An exposed hydrophobic patch bordered by arginines poses a double problem: a binder has to cover the nonpolar surface while accommodating the positive charges beside it. Such a site lies on our target, an XRE family plasmid maintenance system antidote protein from Dyadobacter.

Target sequence: MDALTKLKLTAVPDTEWVKDAEYRQENRYWLRVSGTIALAVLRTLREKGITQREFAGLMGCSPQYISKIVKGSENLTLETICKMEKVLQIKLIETPFSHLHDEKHSSQAGQ

Starting minibinder, 66 residues: SSEISKIIKKSLKENLDAVADFIKKARKENIDKEELMDVAEVLLRYYSDTEEGQELIDELEDILES

Here is the predicted structure of the unmutated complex.
Amino acid sequence: MDALTKLKLTAVPDTEWVKDAEYRQENRYWLRVSGTIALAVLRTLREKGITQREFAGLMGCSPQYISKIVKGSENLTLETICKMEKVLQIKLIETPFSHLHDEKHSSQAGQ
Amino acid sequence: SSEISKIIKKSLKENLDAVADFIKKARKENIDKEELMDVAEVLLRYYSDTEEGQELIDELEDILES
Repeated sequence: MDALTKLKLTAVPDTEWVKDAEYRQENRYWLRVSGTIALAVLRTLREKGITQREFAGLMGCSPQYISKIVKGSENLTLETICKMEKVLQIKLIETPFSHLHDEKHSSQAGQ
Repeated sequence: SSEISKIIKKSLKENLDAVADFIKKARKENIDKEELMDVAEVLLRYYSDTEEGQELIDELEDILES
């Protein structure tokens, strides 16, 4: 067994762990947003009975990329977020002004 | 691949049990939203590809929405 791997598994602090913690703290804001998007996607896939592989097909991307999205650490583009919203028929992001147009679109889709 | 894989699997089970206990506590107490999201990020990062992890994520989402 590699000694470095064993140390990481037993949670002994080292310089790599400290650097990773610093990265997550520096990027906490958008990592938190990415995490909330991953939560919404996972719930929707479960509710609709869509597998991640099927979702990748609907998105036109690899299953590996979907796996990254649902782990909640991907720096998603607005284009990708909007495509997920369309494919899944959900809201993932809002601004104070999102309700001016998009809310009526979702209601009309039900008719 | 063998002994390290066994250690990782045991640690994952112990972590999932700790998260399940946290969720039980969170159903009875008003837990800070930041703390709930910290736990959710761990579940997403390390456990989102397992059924056990996805079940716990779903439970945590119910608390976040309440």

The patch includes target L39 and L42. From the binder's third helix, M37, A40 and L44 cover target L39, while E34, D38 and E41 pair with target R32. From its fourth helix, D58, E61, D62 and E65 gather around target R43.

All structures and binding effects here are computed, so they are plausible estimates and not measurements. Each mutant is made from the baseline, the best design so far, and compared with it. Substitutions always refer to the binder.

## Mutant 1: L44A and E61A

Per the model, L44A with E61A probably leaves recognition of the target intact. Alanine 44 only grazes the surface, where leucine rests against target G35, A38, L39 and K71. Alanine 61 still touches target R43 but cannot form a salt bridge. The binder shifts, bringing its S48 against target L42 and its E51 to target R46, which may compensate. The starting design remains the baseline.

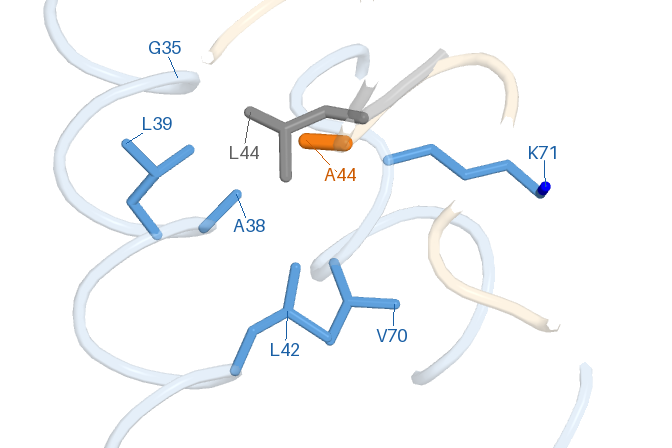
L44A, with the old side chain gray, the new one orange, and target residues including L39, L42 and K71 blue. Here and below, any dashes link polar atoms that lie close in one sampled model; the text goes by what most predictions agree on, which may be fewer bonds.

## Mutant 2: L44Q and S48F

For binding, L44Q with S48F is predicted to be strongly unfavorable. No reliable complex emerges. Glutamine puts a polar amide into a largely nonpolar contact, and phenylalanine may crowd target V70 and K71, which serine only brushes. Either could be responsible.

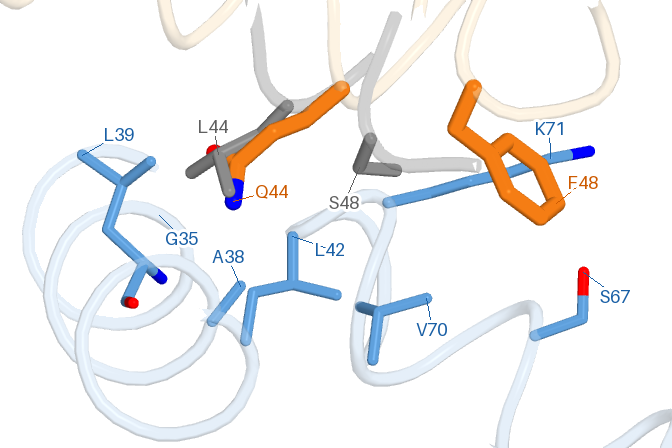
L44Q and S48F beside target L39, L42, V70 and K71.

## Mutant 3: D38E and A40D

The binder receives D38E and A40D, and the expected outcome is a steep decline in binding. The model cannot place it with confidence. Position 38 keeps the charge that pairs with target R32, so suspicion falls more on position 40, where a carboxylate replaces a methyl group lying against target L39.

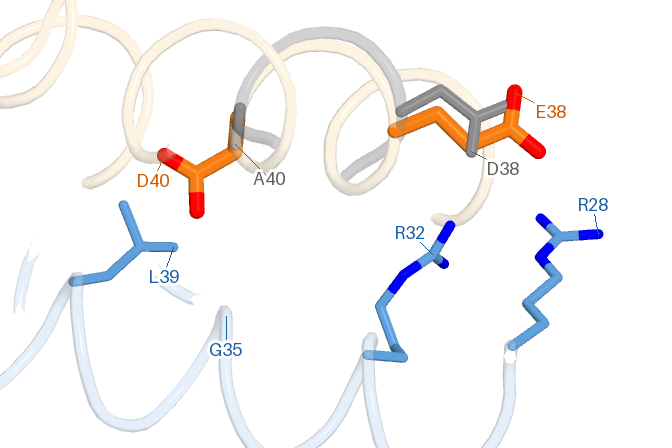
D38E and A40D, overlaid on the baseline pose, with target R28, R32, G35 and L39.

## Mutant 4: S11A and Q54L

The model suggests that S11A with Q54L greatly enhances recognition. Glutamine 54 only skims target R46 and Q52, whereas leucine settles against target L42. The binder repositions, its S48 gaining a backbone hydrogen bond with target Q52 and its E51 a salt bridge with target R46. Position 11 has no stable contact before or after, so burial of nonpolar surface by leucine is the likelier cause, though it is not tested alone. This mutant becomes the baseline.

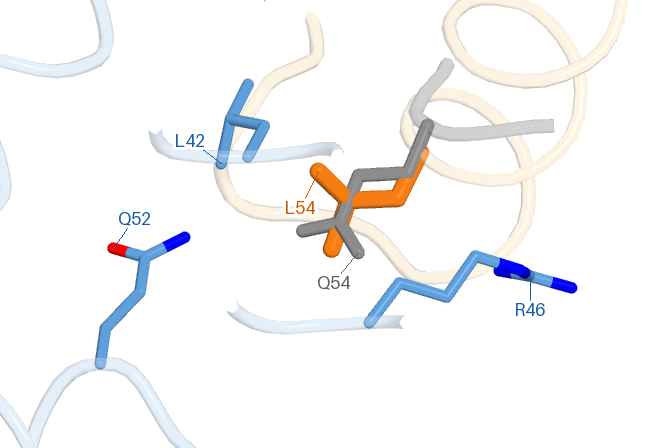
Q54L with target L42, R46 and Q52.

## Mutant 5: L54H and L64Y

The computed effect of L54H with L64Y is highly unfavorable. Histidine 54 leaves target L42, as does binder I57, and tyrosine 64 loses leucine's faint contact with target L39. The new polar links from binder S48 and E51 also disappear. This fits a preference for nonpolar cover over target L42.

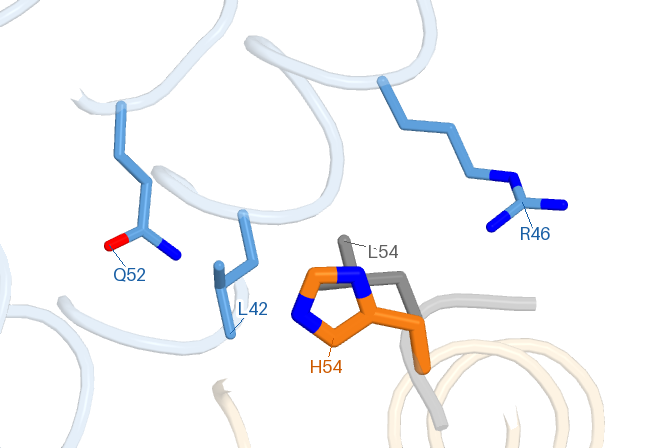
L54H with target L42, R46 and Q52.

## Mutant 6: A40S and E55S

With A40S and E55S, predicted binding declines. Serine 40 still meets target L39, though a hydroxyl probably suits that surface less well. Serine 55 removes a negative charge near target R46, and binder E51 loses its bridge to that arginine.

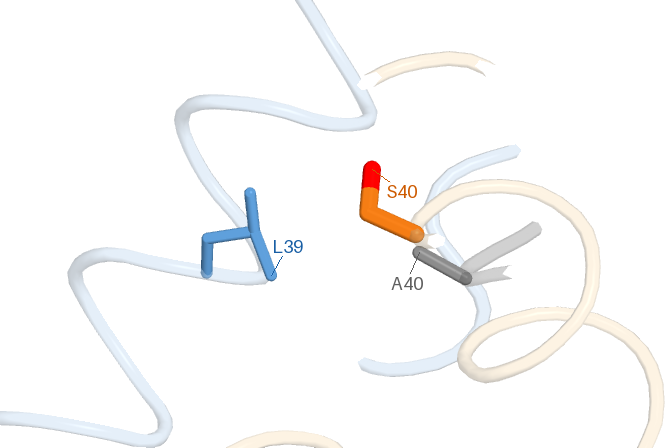
A40S beside target L39.

## Mutant 7: L44F and E51S

According to the model, L44F with E51S probably impairs recognition severely. No dependable pose is found. An aromatic ring may be too bulky for the space leucine fills between target A38 and K71, while serine 51 gives up the charge that pairs with target R46.

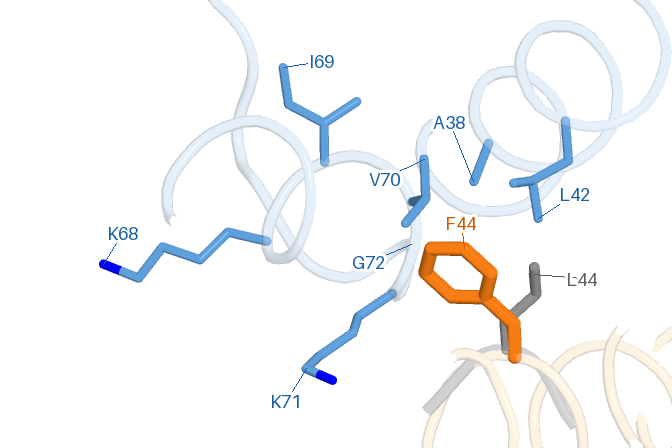
L44F, overlaid on the baseline pose, near target A38, L42, V70 and K71.

## Mutant 8: D38A and D58A

D38A with D58A is unfavorable in the prediction. Alanine 38 forfeits the salt bridge to target R32. Alanine 58 stays against target R46 but loses the ion pairs with it and with target R43. Binder E61 switches from target R43 to R46, apparently without making up for the missing acids.

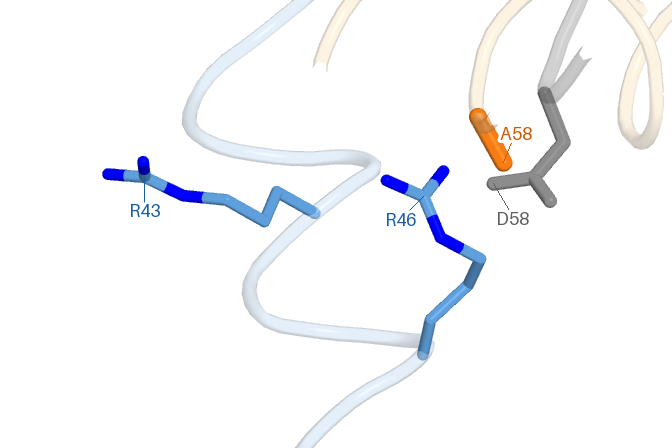
D58A with target R43 and R46.

## Mutant 9: L54F and E61M

L54F and E61M are introduced, and modelled binding falls sharply. Phenylalanine still reaches target L42, and methionine lies along target L39 and R43 without the salt bridge. Binder A40 and I57, however, lose their hold on the patch. Since mutant 1 tolerates an uncharged position 61, disturbed packing may matter more than the lost charge.

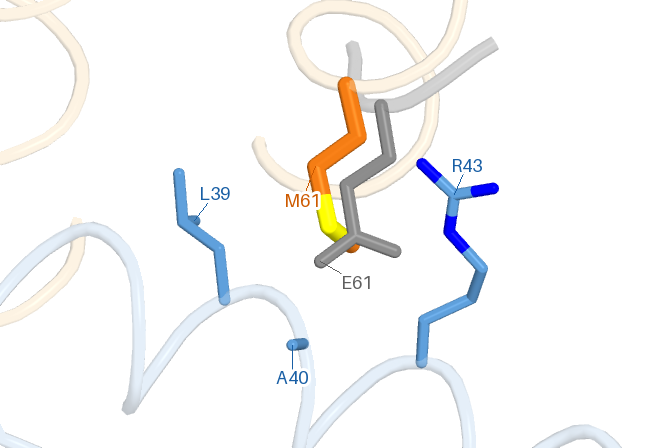
E61M with target L39, A40 and R43.

## Mutant 10: S48W and E61Q

Per the model, S48W with E61Q probably weakens recognition greatly. Tryptophan extends the contact at target V70 to S67 and K71, and glutamine exchanges the bridge to target R43 for a hydrogen bond to the backbone of target L39. The binder moves, and its D58 no longer nestles against target R46. A larger local contact may come at the expense of overall fit.

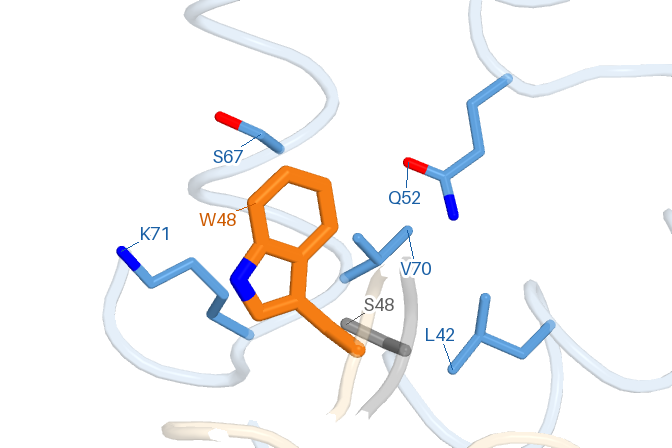
S48W among target L42, Q52, S67, V70 and K71.

## Mutant 11: E34K and E51G

Toward this target, E34K with E51G is computed to be very unfavorable. Lysine replaces an acid paired with target R32 by a like charge, and glycine abandons the bridge to target R46. Glycine also tends to destabilize helices, so both electrostatics and folding may contribute.

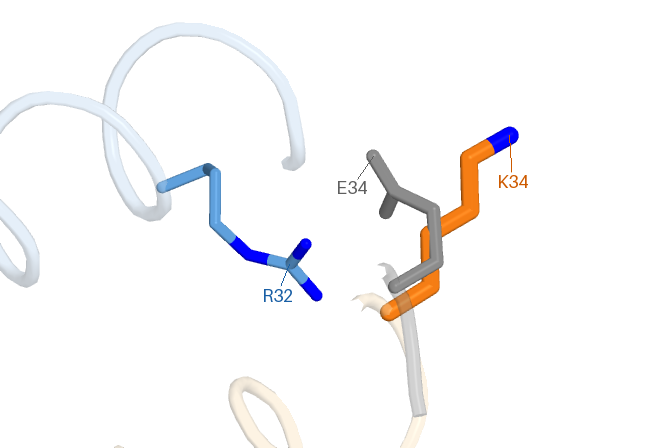
E34K beside target R32.

## Mutant 12: M37W and S48A

The substitutions are M37W and S48A, and the predicted result is weaker binding. Both positions keep their partners, with tryptophan lying on target R32, T36 and L39. Yet the pose changes, and binder D38 and E41 separate from target R32. The large ring plausibly displaces these neighbors.

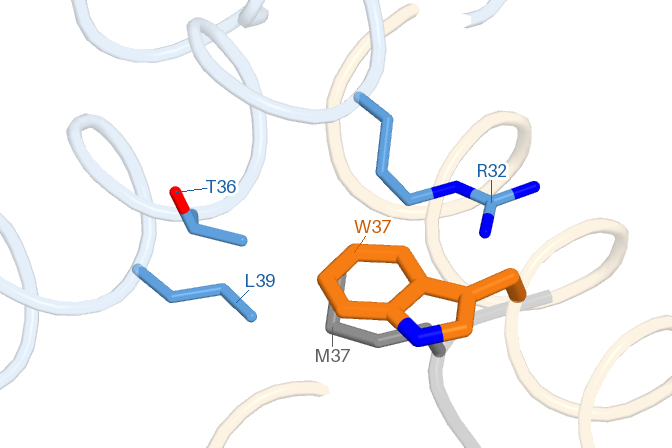
M37W with target R32, T36 and L39.

## Mutant 13: M37L and L64F

The model indicates that M37L with L64F probably impairs recognition. Leucine 37 retains target R32 but misses T36 and L39, suggesting that methionine's longer, flexible chain fits better. Position 64 stays marginal, while binder S48 and E51 lose their polar links.

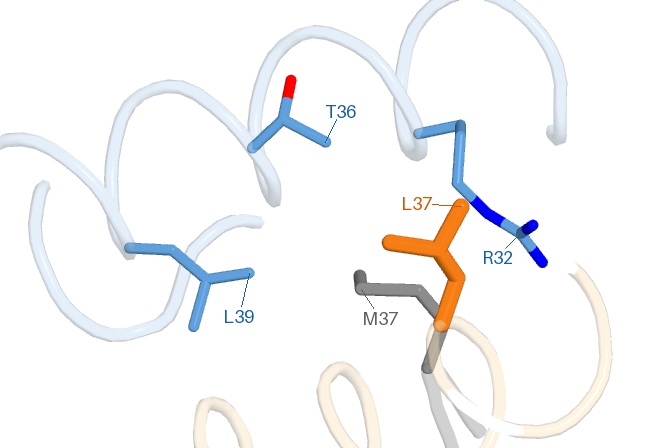
M37L with target R32, T36 and L39.

## Mutant 14: I4L and D58Q

The forecast for I4L with D58Q is unfavorable. Position 4 makes no lasting contact in either form. Glutamine 58 touches target R46 but lacks aspartate's bridges to target R43 and R46. Together with mutant 8, this points to a role for negative charge here.

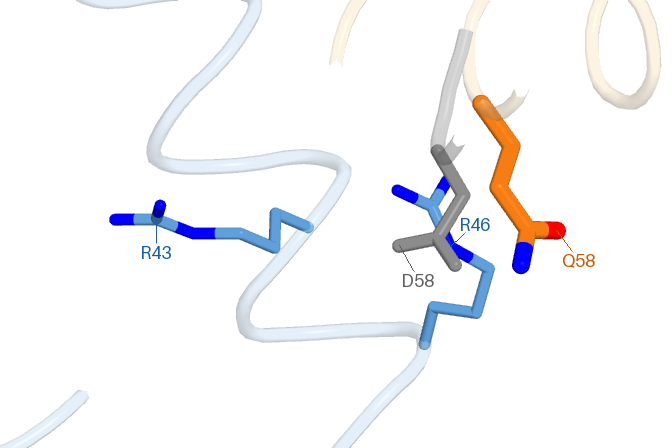
D58Q with target R43 and R46.

## Mutant 15: E55Y and E61K

The binder takes E55Y and E61K, and expected binding drops steeply, with no trustworthy pose. Tyrosine removes an acid near target R46, and lysine reverses the charge facing target R43. Repulsion could explain why this pair fares so much worse than the one containing E61A.

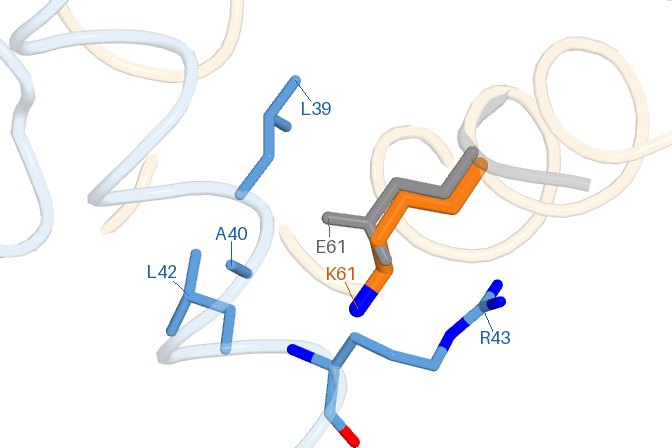
E61K, overlaid on the baseline pose, with target L39, A40, L42 and R43.

## Mutant 16: E34Q and D62N

In the model, E34Q with D62N probably reduces recognition. The amides keep their respective partners, target R32 and R43, but salt bridges become hydrogen bonds, and binder E51 also parts from target R46. Because side chain shape hardly changes, this is good evidence that charge matters at one or both positions.

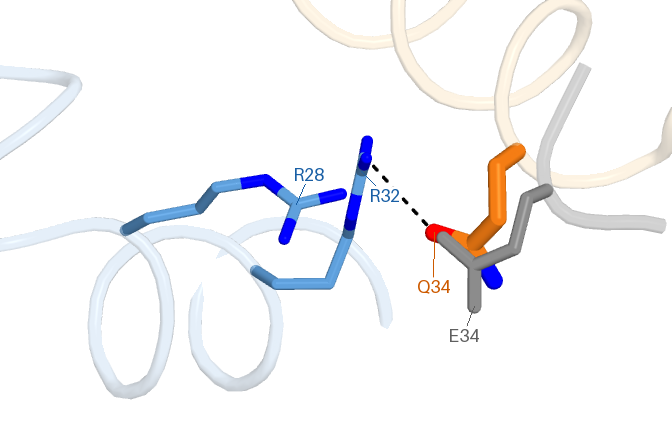
E34Q with target R28 and R32.

## Mutant 17: M37Y and L44D

M37Y with L44D is predicted to be deeply unfavorable, and the complex cannot be modelled reliably. Aspartate in leucine's place would have to shed water to sit against target A38 and L39, which is probably costly. Tyrosine's bulk at 37 may add to the difficulty.

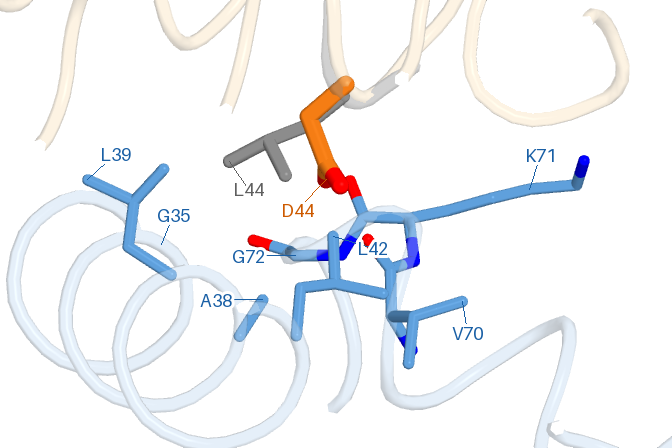
L44D, overlaid on the baseline pose, near target G35, A38, L39 and K71.

## Mutant 18: M37W and D62W

M37W now comes with D62W, and computed binding declines. Tryptophan 62 loses touch with target R43. Tryptophan 37 keeps methionine's partners, but binder D38 and E41 again release target R32, strengthening the inference from mutant 12. New contacts from binder K10 and K13 to target W17 do not offset the losses.

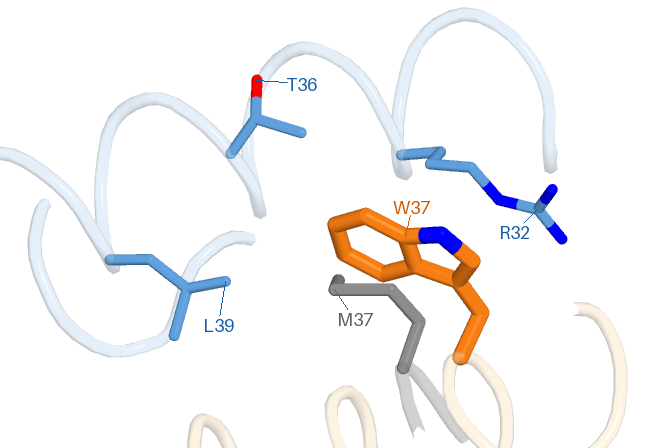
M37W beside target R32, T36 and L39.

## Mutant 19: K6E and E55D

Per the model, K6E with E55D probably enhances recognition. Lysine 6 has no stable partner, whereas glutamate hydrogen bonds with target W17, rests on target A21 and pairs with target R24. In the shifted pose, binder K9 meets target W17 and binder K10 pairs with target D14. Aspartate 55 bridges to target R46, which glutamate only approaches, while binder E51 lets go. Either substitution may supply the gain, and both are kept.

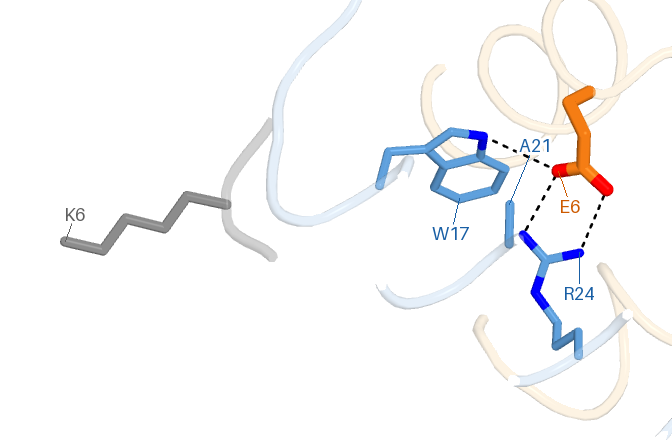
K6E, with the old binder overlaid on the new pose, beside target W17, A21 and R24.

## What this target wants

The best design is mutant 19, which carries K6E, S11A, Q54L and E55D and is predicted to bind far better than the start.

Final sequence: SSEISEIIKKALKENLDAVADFIKKARKENIDKEELMDVAEVLLRYYSDTEEGLDLIDELEDILES

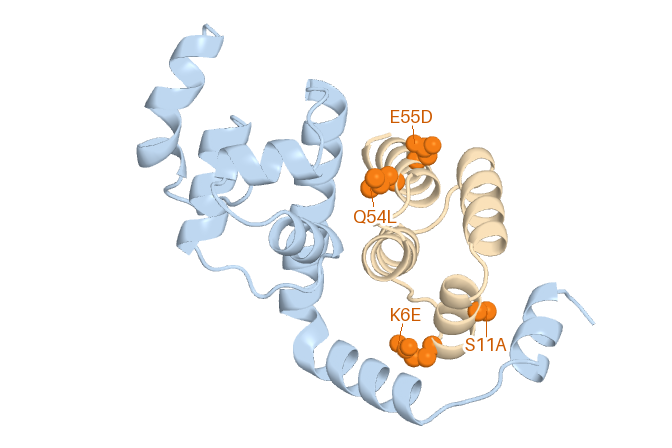
The final complex, with the target pale blue, the binder pale orange, and side chains that differ from the start as orange spheres.

The predictions favor a nonpolar center of moderately sized side chains. On the binder, flexible M37, small A40 and aliphatic L44 cover target L39, while L54 and I57 cover target L42.

Around that center they favor acids: binder E34, D38 and E41 for target R32, and binder D55, D58, E61, D62 and E65 for target R43 and R46. Not every bridge appears essential, since those from binder E51 and E61 can be lost in some combinations without a net penalty. The first helix extends the interface, with binder E6 at target W17 and R24, and binder A11 against target L7.

Because substitutions come in pairs, rules for single positions remain inferences. The predictions argue against polar or charged groups at binder positions 40, 44 and 54, against large rings at 37, 44, 48 and 54, against neutralizing 34, 38, 58 or 62, and against lysine at 34 or 61, where it would face an arginine.